Mutating a nanobody against a bacterial multidrug transporter

Target, a bacterial multidrug transporter or one domain of it: MAKILITGTHGVEDPTKAGLTFIAAKGAKEAGHDVTISLLGDATILMKSAVRDSIVPVGLSPLKEIFQFSVDNKMPIFI

Starting nanobody: QVQLVESGGGLVQAGGSLRLSCAASGFTGSIVLSAWYRQAPGKEREWVAAIESRDGKTRYADSVKGRFTISRDNAKNTVYLQMNSLKPEDTAVYYCNVVIRDRRGNFNEYWGQGTQVTVSA

Modelled complex:
């Protein structure tokens, strides 16, 4: 088990990279690591529900679903 | 003080059309995202459509694709929802939502008061 910080820097301008932040966090959590998420700059918009509702990353699950995994597994999200 | 004023709701027969407006005022900074939600009695609030201010990209819930069109007028800070081919199941209170980037770079989310849309059979 490691302590892992996942940093996201993209918001509505790059839906795929915005989603990848949470996909990486999910993968690390499922591997048994202690995961913290940090949202910087444009990524801080992802804390707004309308943004999460509106973004569907290309080839990935809807952002609201992958974000909800972090919430359900109590991963801290800092901005 | 930020205000969002929705208008354009009303009673309409199935197959008809309505155009909702949401005018934003009382803020500094810029609107980044505008969206419409709806809530029918006894149901959870449902995302309907969104438009990004920067490039005008739009997204829609599957239940309204092809019937609803979201648009905006940047000069008036107003977002619109054109609702065509209305069905009784579209009956709901419609809420506008905007996300504003303030001058410090922080994002703030605001909701309107809602406007009733009723679609009769």

The site centred on the target's largely helical stretch from Asp42 to Ser54, with Val12 and Ile55 in nearby loops. The nanobody approached it with its three CDR loops and the framework residues Tyr37 and Trp47. Residues are numbered sequentially along each chain, not by an antibody scheme. All structures and outcomes here were computed, and none was measured. Each mutant was built from and compared with the parent, the best design up to that point, and all mutations were in the binder.

Mutant 1. With Ala50 to Asp in CDR2, predicted recognition of the target was poorer. The binder's alanine had only grazed the target's Ser54, and the mutant could not be placed on the target with confidence. A charge may have been hard to accommodate there, but no reliable contacts were available to show this. The parent was kept.

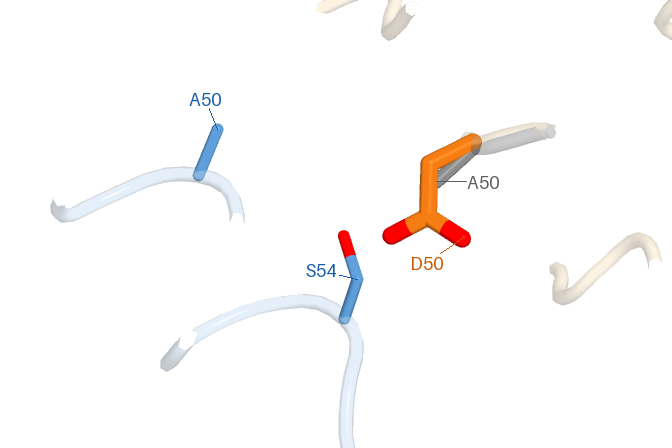
Ala50 to Asp, laid onto the parent's pose near the target's Ala50 and Ser54, with the old side chain gray, the new one orange and target residues blue. In every panel, a dashed line is a polar contact in that particular model; the text goes by what most predictions agree on, which may be fewer bonds.

Mutant 2. With Arg59 to Tyr in CDR2, the predicted affinity rose. Arginine had hydrogen-bonded to the backbone of the target's Ser54, whereas tyrosine lay against both Ser54 and Ile55. An aromatic ring plausibly suited this partly nonpolar surface, and the mutant became the parent.

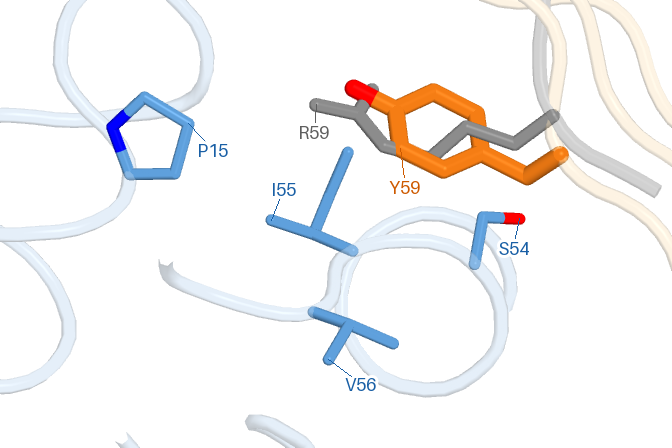
Arg59 to Tyr, with the target's Pro15, Ser54, Ile55 and Val56.

Mutant 3. Val99 to Ile in CDR3 made for an essentially unchanged binder in the prediction. Both side chains rested against the target's Ile45 and Lys48. The binder's Arg54 gained a hydrogen bond to the target's Glu13 backbone, while its Phe107 and Glu109 lost contacts around the target's Lys48 and Ser49. The parent stayed.

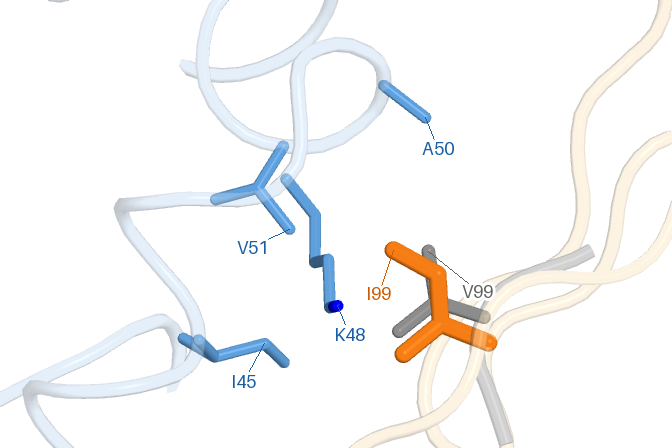
Val99 to Ile, with the target's Ile45, Lys48, Ala50 and Val51.

Mutant 4. The combination of Leu33 to Phe in CDR1 and Val99 to Ile was expected to bind more tightly than the parent. Leucine had touched the target's Ala50 and Val51, and the larger ring also reached Val12 and Ser54. Ile99 kept valine's partners, while the binder's Glu52 met Val12 and some packing elsewhere was lost. Since Ile99 alone had been neutral, fuller coverage of the hydrophobic patch by Phe33 was the likelier cause. Both mutations were carried forward.

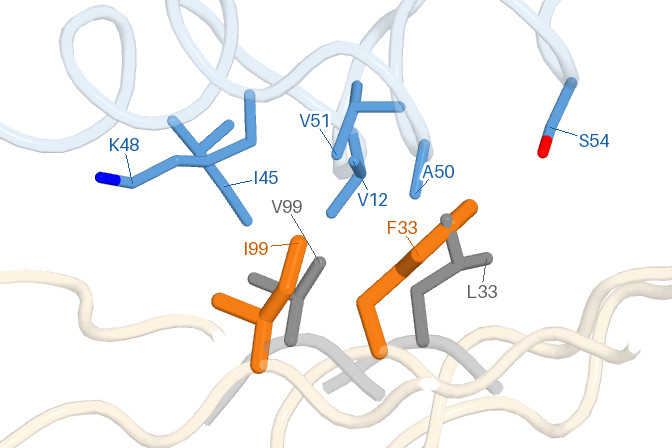
Leu33 to Phe and Val99 to Ile, with the target's Val12, Ile45, Lys48, Ala50, Val51 and Ser54.

Mutant 5. Relative to the parent, Ile99 to Val with Phe107 to Tyr, both in CDR3, lowered predicted affinity sharply. Position 99 kept its contacts. Phenylalanine had lain against the target's Asp42, Thr44 and Ile45; tyrosine exchanged Asp42 for Lys48 and retained the backbone hydrogen bond to Lys48. New hydrogen bonds from the binder's Glu109 did not compensate. Valine and isoleucine had been interchangeable earlier, so suspicion fell on the added hydroxyl, though it was not tested alone. The pair was discarded.

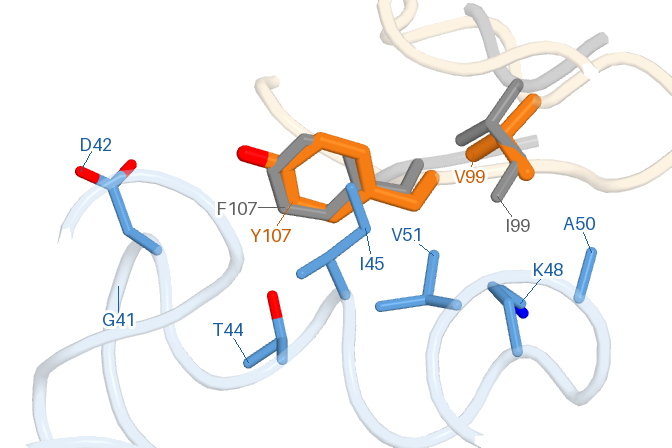
Phe107 to Tyr and Ile99 to Val, with the target's Asp42, Thr44, Ile45 and Lys48 among the residues drawn.

Mutant 6. The Arg101 to Tyr mutant, altered in CDR3, was predicted to bind less avidly than the parent. Arginine had formed a salt bridge with the target's Asp42, while the uncharged tyrosine found no lasting partner. Losing the charge pair probably explained the decline, and arginine was retained.

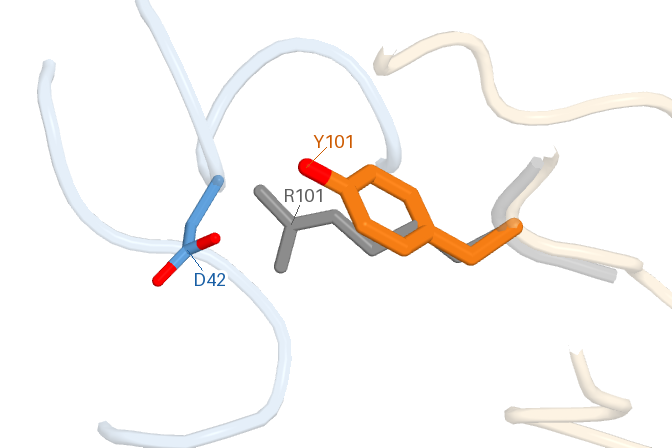
Arg101 to Tyr, with the target's Asp42.

Mutant 7. In the Phe107 to Glu mutant, modelled recognition of the target was far poorer. The ring had covered the target's Asp42, Thr44 and Ile45, and with glutamate no trustworthy binding arrangement emerged. The mutation removed a hydrophobic surface and may also have brought a repelling charge near Asp42. It was dropped.

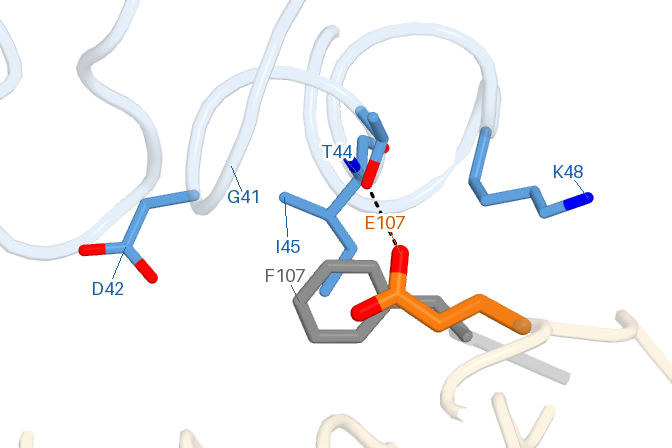
Phe107 to Glu, with the target's Gly41, Asp42, Thr44, Ile45 and Lys48.

Mutant 8. With Arg101 to Leu, the computed affinity fell. The salt bridge to the target's Asp42 disappeared, and leucine made no consistent contact in its place. An aliphatic side chain thus did not replace arginine any more than an aromatic one had, which pointed again to the positive charge. The parent stood.

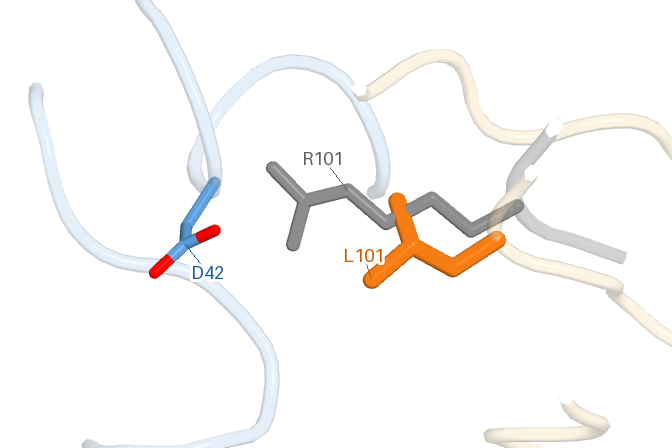
Arg101 to Leu, with the target's Asp42.

Mutant 9. Glu109 to Asp in CDR3 made for a better predicted binder. In the parent, glutamate had only brushed the target's Lys48, Ser49 and Ala50. Aspartate settled against Lys48 and formed a salt bridge with it, while the binder's Tyr37 gained a hydrogen bond to the target's Ala50 backbone and contact with Asp53. The shorter side chain apparently positioned the same charge better. This mutant became the parent.

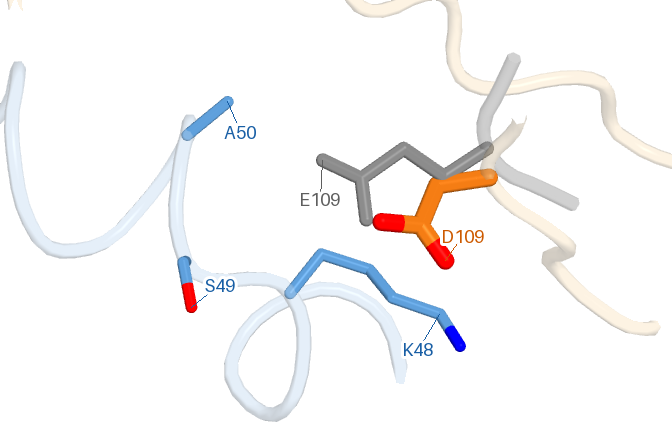
Glu109 to Asp, with the target's Lys48, Ser49 and Ala50.

Mutant 10. The Asn97 to Met mutant, changed at the base of CDR3, was expected to bind much less tightly than the parent. Asparagine had scarcely reached the target's Ala50, whereas methionine pressed against it, and the binder's Tyr37 lost its hydrogen bond to that alanine's backbone. Crowding was possible, but the contacts did not explain so large a drop. Asparagine stayed.

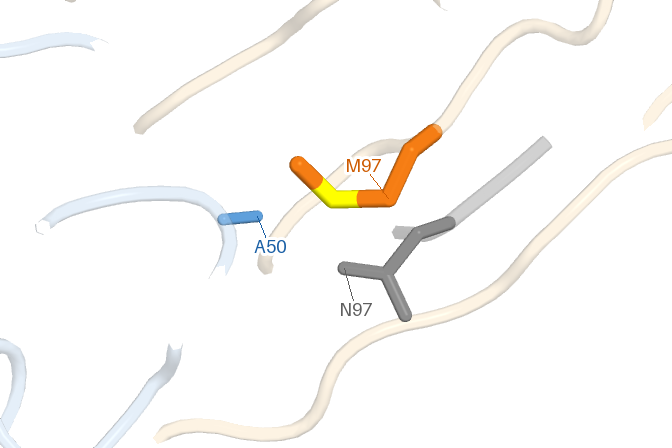
Asn97 to Met, with the target's Ala50.

Mutant 11. Compared with the parent, Phe33 to His with Arg101 to Thr greatly lowered predicted affinity. Histidine still touched the target's Ala50 and Val51 and hydrogen-bonded to the Ala50 backbone, but lost phenylalanine's reach to Val12 and Ser54. Threonine gave up the salt bridge to Asp42, and the binder's Tyr37 and Trp47 each lost a hydrogen bond. Both reduced hydrophobic coverage and the missing charge could have contributed, and neither mutation was kept.

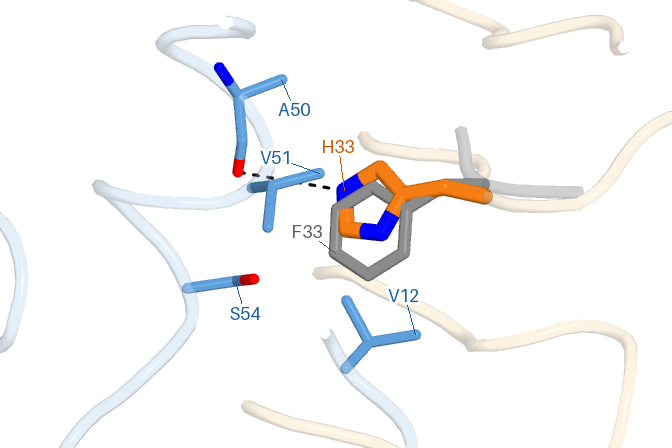
Phe33 to His, with the target's Val12, Ala50, Val51 and Ser54.

Mutant 12. The mutant pairing Tyr59 to Arg with Arg103 to Gly in CDR3 was predicted to bind about as well as the parent. Arg59 touched the target's Ser54 and replaced tyrosine's Ile55 contact with a hydrogen bond to the Val12 backbone. The binder's Phe33 and Trp47 lost interactions with Ser54, and position 103 had no stable partner in either form. Tyrosine's earlier advantage may have depended on its surroundings, or glycine may have offset its loss. The parent was retained.

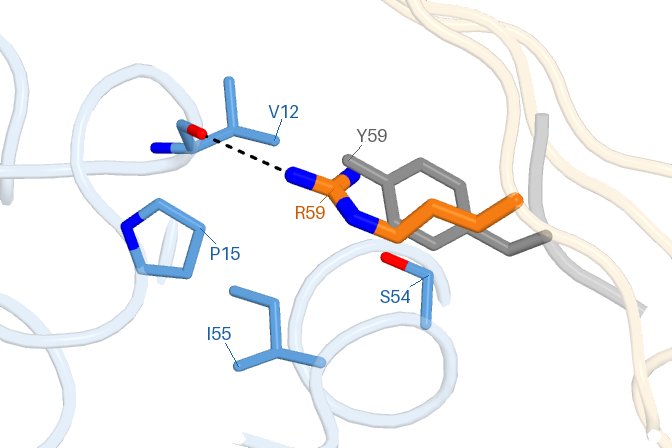
Tyr59 to Arg, with the target's Val12, Pro15, Ser54 and Ile55.

Mutant 13. In the Arg104 to Ser mutant, predicted recognition of the target was intact. Neither side chain engaged the target persistently, so this CDR3 charge appeared dispensable, unlike that of Arg101. The mutation was not adopted.

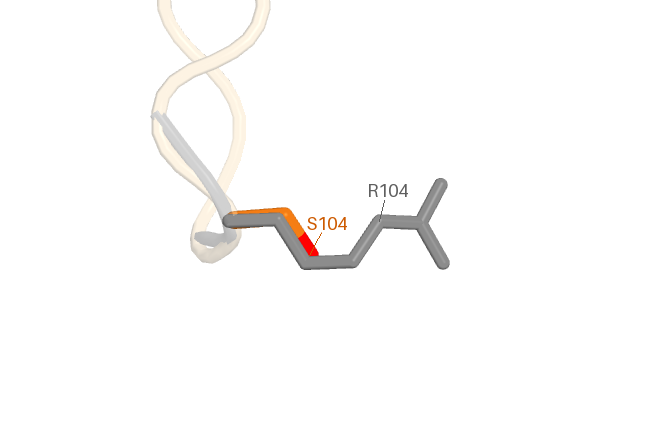
Arg104 to Ser, with no target residue close enough to be drawn.

Mutant 14. With Glu52 to Val in CDR2, the modelled affinity rose. Both residues sat against the target's Val12, but valine offered a nonpolar partner and probably avoided the cost of shielding a carboxylate from water. The gain came even though the binder's Tyr37 lost its hydrogen bond to the target's Ala50 backbone, suggesting that this bond was not essential. The mutant became the parent.

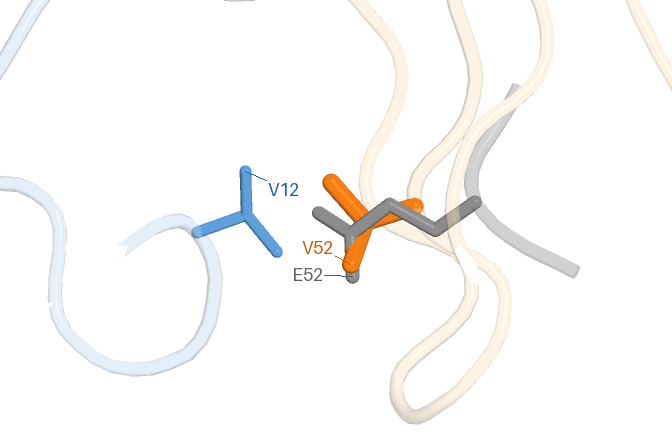
Glu52 to Val, with the target's Val12.

Mutant 15. Arg103 to Leu left the binder much the same in predicted strength. Neither arginine nor leucine stayed in contact with the target, so the new hydrophobic group apparently had nothing to cover. The parent was kept.

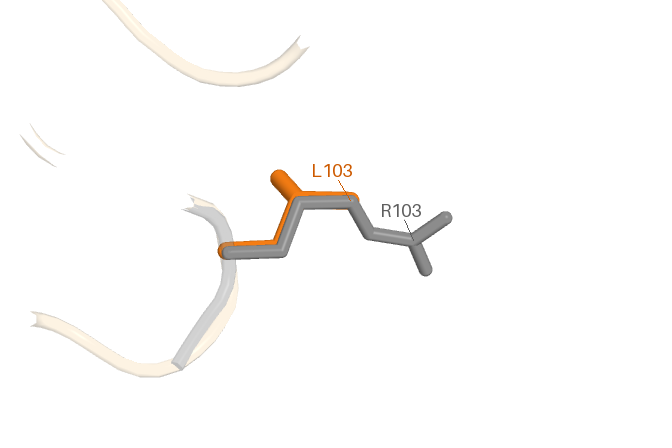
Arg103 to Leu, with no target residue near enough to be drawn.

Mutant 16. The mutant combining Ser34 to Thr in CDR1 with Phe107 to Met was expected to bind far less tightly than the parent. Position 34 had no regular target contact before or after. Methionine still touched the target's Ile45, but lost phenylalanine's contact with Asp42 and the backbone hydrogen bond to Lys48. A flexible chain may have failed to seat the loop as the flat ring did, although an indirect effect of Thr34 could not be excluded. Both were discarded.

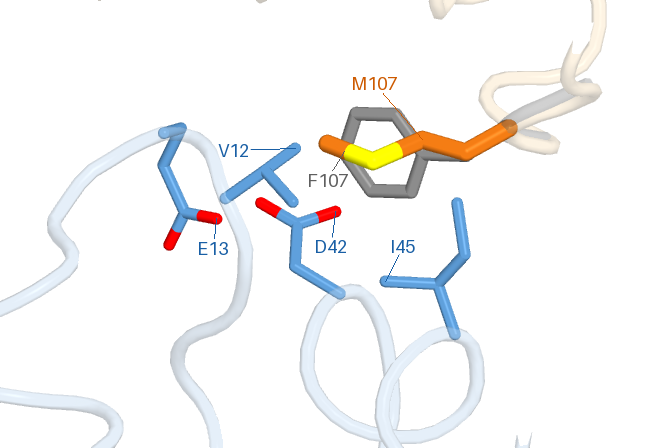
Phe107 to Met, with the old binder laid onto the new pose beside the target's Val12, Glu13, Asp42 and Ile45.

Mutant 17. Against the parent, Val32 to Ile in CDR1 kept predicted affinity near baseline. Valine had just skimmed the target's Ile45, and isoleucine made fuller contact, but this extra packing brought no evident benefit. Valine remained.

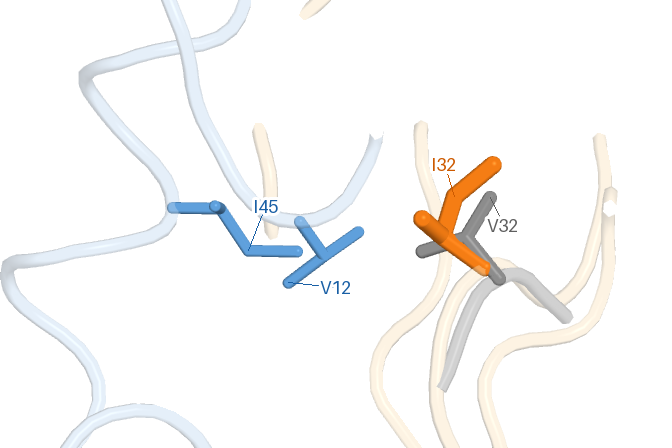
Val32 to Ile, with the target's Val12 and Ile45.

The best design was mutant 14, which carried Leu33 to Phe, Glu52 to Val, Arg59 to Tyr, Val99 to Ile and Glu109 to Asp. It was predicted to bind far better than the starting nanobody, and its interface was modelled with confidence.

Final nanobody: QVQLVESGGGLVQAGGSLRLSCAASGFTGSIVFSAWYRQAPGKEREWVAAIVSRDGKTYYADSVKGRFTISRDNAKNTVYLQMNSLKPEDTAVYYCNVIIRDRRGNFNDYWGQGTQVTVSA

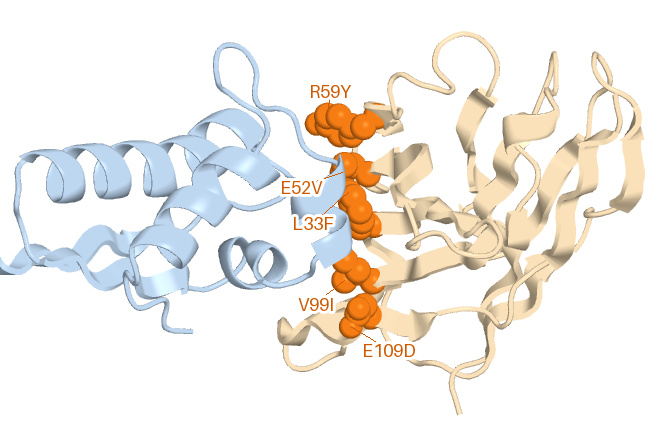
The final complex, with the target pale blue, the binder pale orange and the side chains that differ from the start shown as orange spheres.

For this target, the predictions favored hydrophobic coverage supported by well-placed charges. The binder's Phe33 spanned the target's Val12, Ala50, Val51, Ser54 and Ile55, helped by a small nonpolar residue at 52 and, less certainly, tyrosine at 59. The target's Ile45 was best met by phenylalanine at 107, with valine or isoleucine at 99. A positive charge at 101 paired with the target's Asp42, and a short acidic side chain at 109 paired with Lys48. Framework Tyr37 and Trp47, never mutated, hydrogen-bonded to the target's Asp53 and Ser54, respectively.

The predictions argued against an acid at binder position 50, methionine at 97 and uncharged residues at 101. Above all, they argued against replacing Phe107, since every mutant lacking it fared far worse, although only glutamate was tested alone. The changes tried at 32, 103 and 104 made little predicted difference.